# Minibinder mutations against a PTS EIIB type-2 domain-containing protein

The target was a PTS EIIB type-2 domain-containing protein.

Target sequence: MKILAVCGFGVGSSMVLKMSIDKVVKELGVKATVENTDLSTAKATQADVYFTSNELLPELKASVTSPVYPIKKYMDTEEVKQQLETFLAEKGV

Starting binder: SVRARVRRVIEEVKRQSRRQARRARGADARLYRRTVRQLDRLARKIRGWGSRDAFEILLTFLQQMLRYVLAGNIAMVRGFSRSLQRAFLNR

The two are predicted to dock like this:
Amino acid sequence: MKILAVCGFGVGSSMVLKMSIDKVVKELGVKATVENTDLSTAKATQADVYFTSNELLPELKASVTSPVYPIKKYMDTEEVKQQLETFLAEKGV
Amino acid sequence: SVRARVRRVIEEVKRQSRRQARRARGADARLYRRTVRQLDRLARKIRGWGSRDAFEILLTFLQQMLRYVLAGNIAMVRGFSRSLQRAFLNR
């Protein structure tokens, strides 16, 4: 499974979001590759799920076919966990 | 504790940022001084934190920021300063 963290705020912010997702993936025991990228690259990159900010959500969602979830606080692993669990439940596996 | 480690790295980033501010001029010096003020605010904000995961994420962020401050890499310090503001200091 490929997870893409999409951030437009700078190198440190994308690192924070990626780290939060990495911790949740490990906690849940999900086998996933987690990568972070900018919006332009993300729009051209296939992934199973995308996590991004509320600000970037509409543009990214319009450009990709896989599900896109917003994260308000990038360092909040409980928020990330809830969104990933929602994705996993909707995937049905 | 990870909280104690975070507080120590905050102080080290502040110390090195002050050193770089003395060496720098104009906008670069102002960036380093702004970074010190951001770290002071961060130190106060984390008093209310209870999440080990949040502290571990912040620790890694600060350790990377310290590397760029030590190197005098202005572009990376500016990026981390923006990220510090948005990811940890904004509501």

All structures, and all verdicts on whether a mutation strengthened, weakened or maintained binding, were computed rather than measured.

## Trial 1: Ile57 to Trp, Phe88 to Val

In the starting binder, the first parent sequence, Ile57 on helix 3 touched target Val16, Met19, Ser20 and Lys23, while Phe88 on helix 4 touched target Val16 and Met75. Mutating both gave a large predicted loss. The variant could not be placed reliably. Trp may have crowded the target helix, or Val left a gap.

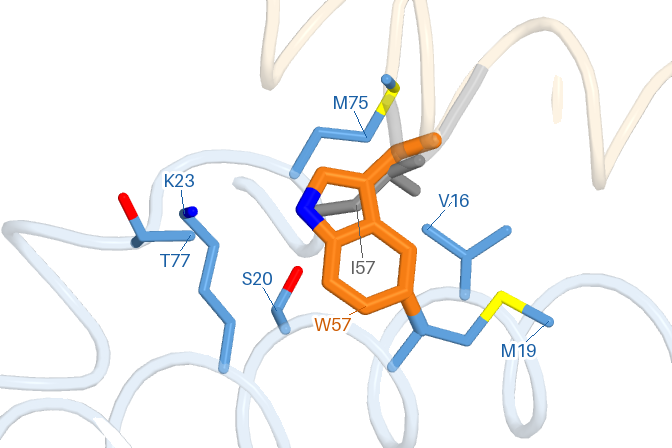
Ile57 to Trp near target Val16, Met19, Ser20 and Lys23, with the old side chain gray, the new one orange and target residues blue. These views use one predicted model apiece and draw its polar contacts as dashes; the discussion ignores those that don't recur across predictions.

## Trial 2: Phe80 to Leu

Binder Phe80, on helix 4, lay against target Val11, Gly12 and Met15. Leu was expected to hurt, and its contacts were uncertain. Glycine leaves backbone exposed, which a broad ring probably covered better than a smaller, branched side chain.

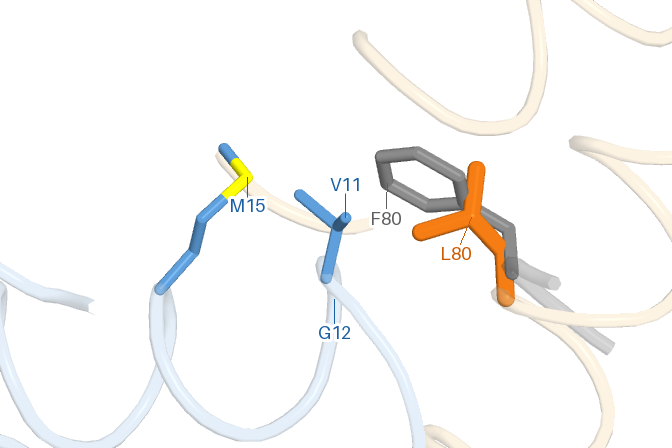
Phe80 to Leu beside target Val11, Gly12 and Met15.

## Trial 3: Ala87 to Val

Ala87, on binder helix 4, reached only target Val16. The mutation was predicted to be advantageous and entered the parent sequence. Val contacted target Ser13, Val16, Tyr74 and Met75, so its extra methyl groups likely filled a mostly hydrophobic space.

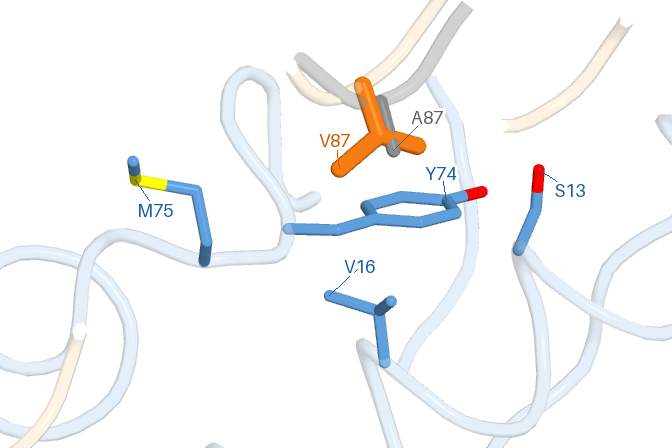
Ala87 to Val among target Ser13, Val16, Tyr74 and Met75.

## Trial 4: Ile57 to His, Ser83 to Lys

Binder Ile57 rested on the target helix, while Ser83, on helix 4, touched target Gly12 and hydrogen-bonded to target Ser13. This variant was a far poorer predicted binder, with no dependable binding geometry. Lys may have been too long for so close an approach, though His could also have contributed.

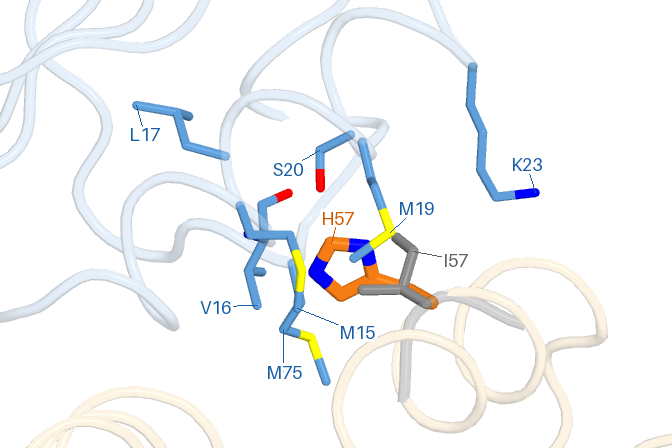
Ile57 to His, overlaid on the parent's pose, near target Val16, Met19, Ser20 and Lys23.

## Trial 5: Ser83 to Ala

Binder Ser83 hydrogen-bonded to both the backbone and side chain of target Ser13. Ala was predicted to be tolerated, with about the same binding, and the parent sequence kept Ser. Ala lost those bonds but still touched target Gly12 and Ser13, suggesting that small size mattered more here than the hydroxyl.

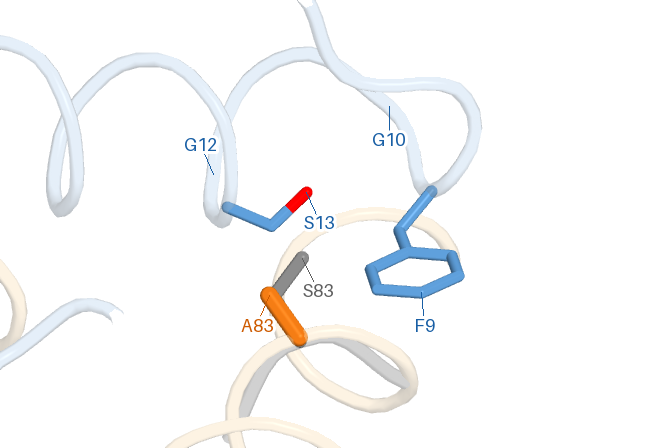
Ser83 to Ala beside target Phe9, Gly10, Gly12 and Ser13.

## Trial 6: Asp53 to Glu, Phe80 to Ser

Asp53, on binder helix 3, formed a salt bridge with target Lys23, and binder Phe80 covered target Val11, Gly12 and Met15. A large predicted loss followed, and no trustworthy complex emerged. Since Glu preserved the charge, losing the ring seemed the likelier cause, although neither mutation was tested alone.

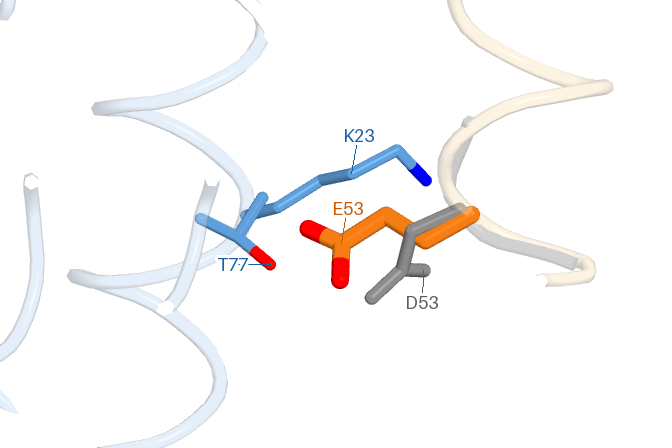
Asp53 to Glu, overlaid on the parent's pose, near target Lys23 and Thr77.

## Trial 7: Gln64 to Glu, Met76 to Ala

Gln64, on binder helix 3, touched target Met15, and Met76, on binder helix 4, touched target Val11. The pair was predicted to be damaging. Glu kept its contact, Ala made no lasting one, and binder Ser83 lost a hydrogen bond to target Ser13. Reduced hydrophobic cover or the new charge could have been responsible.

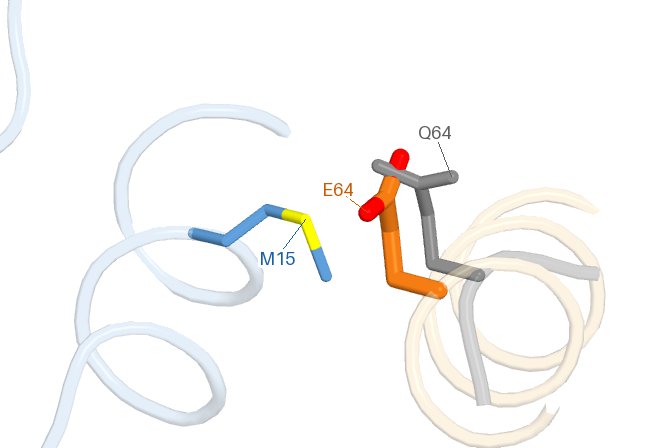
Gln64 to Glu beside target Met15.

## Trial 8: Asp53 to Ser, Ile57 to Arg

Binder Asp53 and Ile57 both contacted target Lys23. Replacing them was expected to hurt badly. Ser still touched that lysine, but its salt bridges to binder positions 53 and 56 disappeared. Arg reached target Met19 and Met75 and hydrogen-bonded to Ser20, but left Val16. Removing an acid and adding a base near a lysine probably spoiled the charge match.

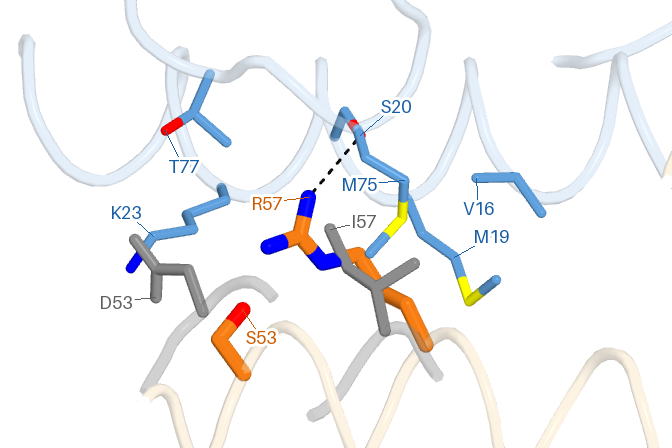
Ile57 to Arg and Asp53 to Ser near target Met19, Ser20, Lys23 and Met75.

## Trial 9: Ala54 to Met, Ile57 to Phe

On binder helix 3, Ala54 only grazed target Met75, while Ile57 sat against target Val16, Met19, Ser20 and Lys23. Enlarging both made a much poorer predicted binder. Its placement was unresolved, but the added bulk may have held the helices apart.

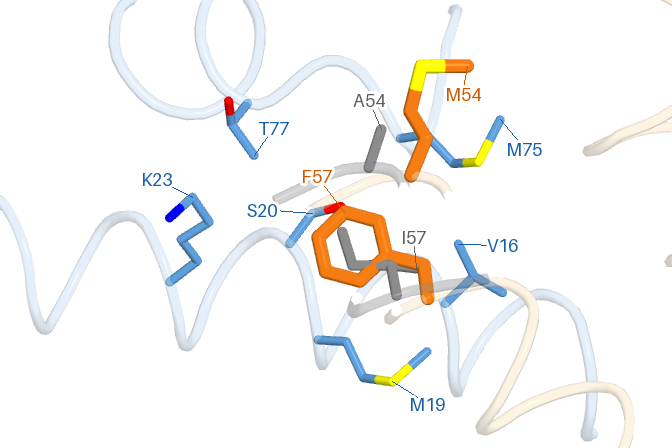
Ile57 to Phe and Ala54 to Met near target Val16, Met19 and Met75.

## Trial 10: Ile57 to Val

This mutation removed one carbon from binder Ile57, where it met the target helix. The predicted loss was large. Val retained target Val16, Met19 and Lys23 but no longer reached Ser20. That suggested a need for Ile's full length, though so small a contact change hardly explained the size of the loss.

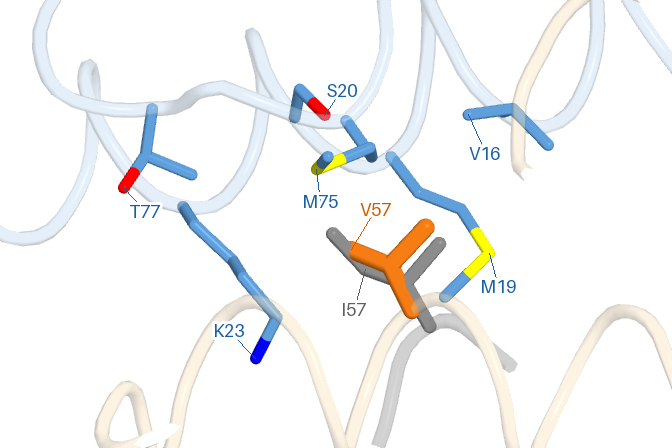
Ile57 to Val against target Val16, Met19, Ser20 and Lys23.

## Trial 11: Gln64 to His, Arg91 to Gln

Binder Gln64 touched target Met15, whereas Arg91, in the binder's terminal loop, had no stable partner. Together the mutations gave a predicted gain, and both were carried forward. His stayed on target Met15, Gln reached target Lys73 and Met75, and binder Asp53 picked up target Thr77. Removing a positive charge near target lysines may have helped, but the two effects were not separated.

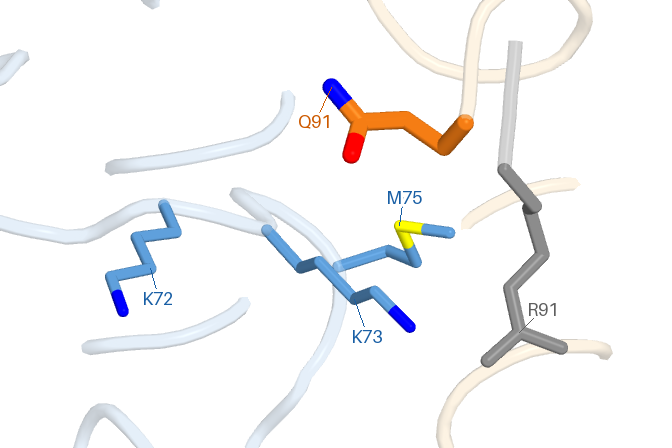
Arg91 to Gln near target Lys72, Lys73 and Met75.

## Trial 12: Ile57 to Asn

In the updated parent sequence, Ile57 touched target Met75 as well as its partners on the target helix. Asn was predicted to be severely damaging, and no convincing arrangement was found. A short polar amide was probably a poor match for target Val16 and Met19.

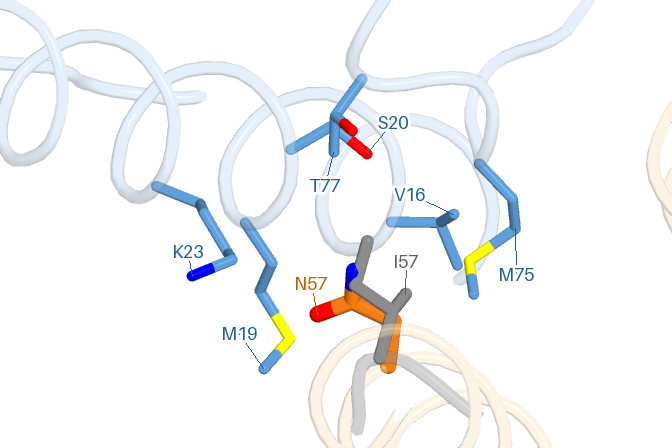
Ile57 to Asn near target Val16, Met19, Lys23 and Met75.

## Trial 13: Arg86 to Phe

Arg86, on binder helix 4, lay against target Phe9 and formed a salt bridge with target Glu55. Phe was expected to help and joined the parent sequence. Its ring contacted target Phe9 and Tyr74, whose backbones gained hydrogen bonds from binder Ser83 and Gln91, respectively. Aromatic packing and these bonds apparently outweighed the lost salt bridge.

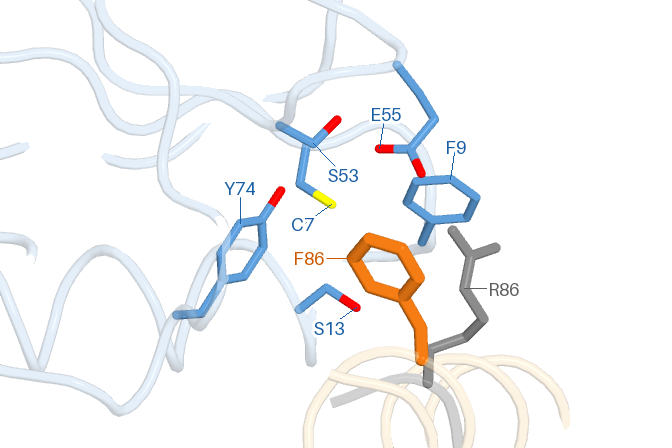
Arg86 to Phe among target Phe9, Glu55 and Tyr74.

## Trial 14: Ile57 to His

Binder Ile57 still contacted target Val16, Met19, Ser20 and Lys23. His on its own produced a predicted loss. It hydrogen-bonded to target Ser20 and reached Met75, but binder Asp53 lost its packing against target Lys23 and its contacts with target Thr77. Accommodating the ring may have displaced this neighbor.

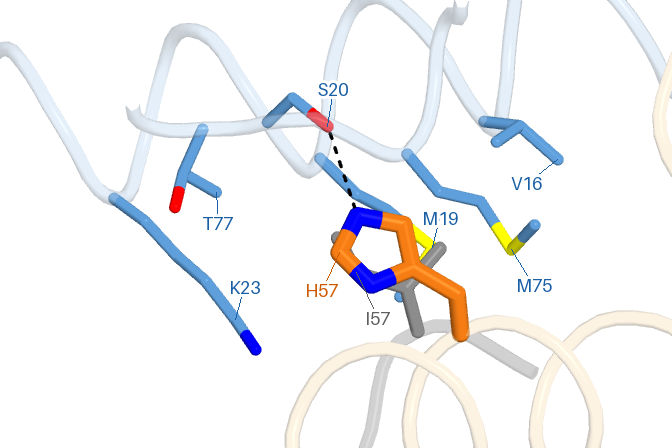
Ile57 to His beside target Ser20, Lys23, Met75 and Thr77.

## Trial 15: Ile57 to Val

Val now replaced Ile57 against the target helix in a binder carrying His64, Phe86 and Gln91. The result was a poorer predicted binder. Val touched target Val16, Met19 and Met75 but missed Ser20 and Lys23, and binder Asp53 let go of target Thr77. Shorter reach was again a plausible cause.

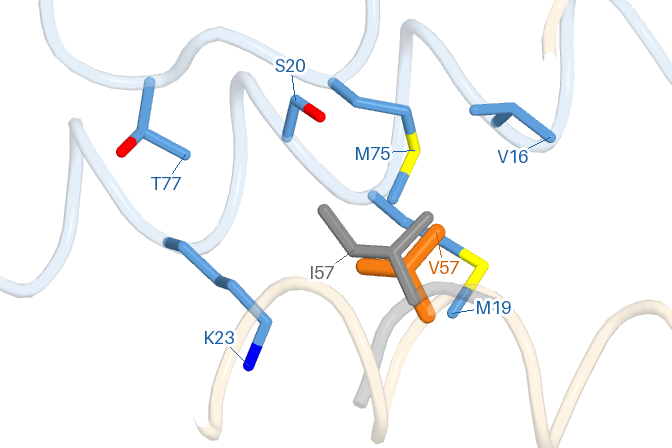
Ile57 to Val near target Val16, Met19, Ser20 and Lys23.

## Trial 16: Gln91 to Phe

Binder Gln91 touched target Lys73 and Tyr74 and hydrogen-bonded to the target backbone at Lys72 and Tyr74. Phe was expected to hurt. It rested on target Lys73 and Met75, but that packing probably could not make up for the amide's hydrogen bonds. Binder Asp53 also lost its bond to target Thr77.

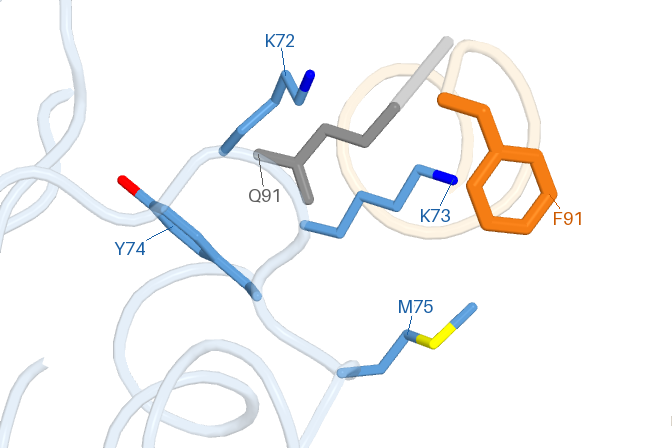
Gln91 to Phe beside target Lys72, Lys73, Tyr74 and Met75.

## Trial 17: Ala54 to Phe, Ile57 to Thr

Binder Ala54 lightly brushed target Met75, and binder Ile57 spanned target Val16 to Lys23. The combination was predicted to be highly damaging. Both new residues touched target Met75, and Thr hydrogen-bonded to target Lys23, but binder Asp53 lost its salt bridge and its hold on target Thr77. Either mutation might have disturbed the local fit.

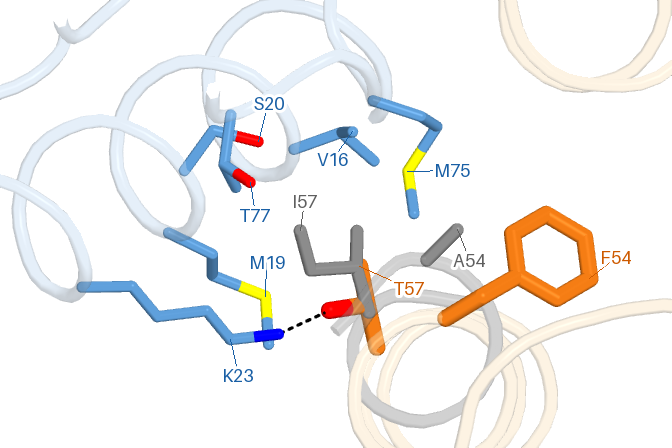
Ile57 to Thr and Ala54 to Phe near target Lys23, Met75 and Thr77.

## Trial 18: Arg41 to Glu, Ser83 to Ala

Arg41, on binder helix 2, had no persistent target contact, while binder Ser83 hydrogen-bonded to target Phe9 and Ser13. The pair brought a predicted loss. Glu remained off the interface, Ala kept only the packing, and binder Gln91 lost its bonds to the target backbone. The hydroxyl may have mattered more than in trial 5, or the charge reversal may have acted indirectly.

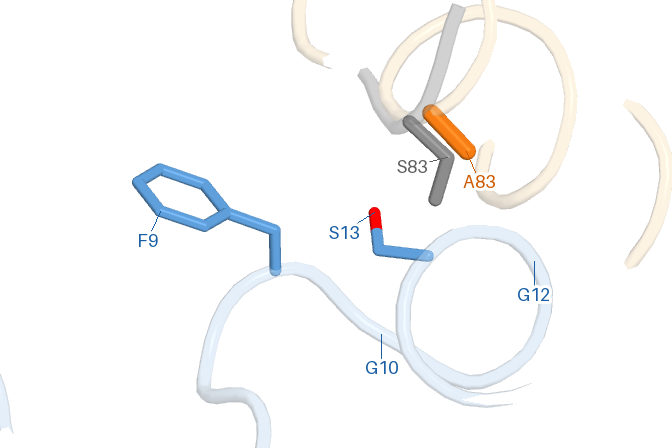
Ser83 to Ala near target Phe9, Gly10, Gly12 and Ser13.

## What the predictions favored

The best design came from trial 13 and was a far better predicted binder than the start. It combined Gln64 to His, Arg86 to Phe, Ala87 to Val and Arg91 to Gln.

Final binder: SVRARVRRVIEEVKRQSRRQARRARGADARLYRRTVRQLDRLARKIRGWGSRDAFEILLTFLQHMLRYVLAGNIAMVRGFSRSLQFVFLNQ

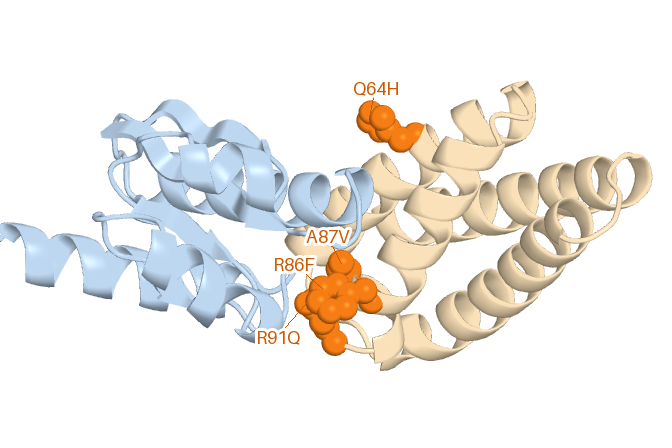
The final complex, with the target pale blue, the binder pale orange and side chains that differ from the start as orange spheres.

On binder helix 3, the predictions favored Ile57 against target Val16, Met19, Ser20 and Lys23, with the binder's acidic Asp53 and Glu56 pairing with that lysine. Binder Thr60, Phe61 and His64 extended the contact, although none was tested alone.

On binder helix 4, they favored aromatic Phe80 over target Gly12, aromatic Phe86 against target Phe9 and Tyr74, and compact, hydrophobic Val87 beside target Val16. Binder Met76 and Phe88 added nonpolar cover, and position 83 suited a small residue, with Ser the safer choice. At the binder's tail, a Gln91 able to bond to the target backbone fared better than Phe.

Above all, the predictions argued against replacing binder Ile57, since every variant that did so fared worse, whether the substitute was larger, smaller or more polar. They also discouraged shrinking binder Phe80 and making combinations that broke the salt bridges to target Lys23.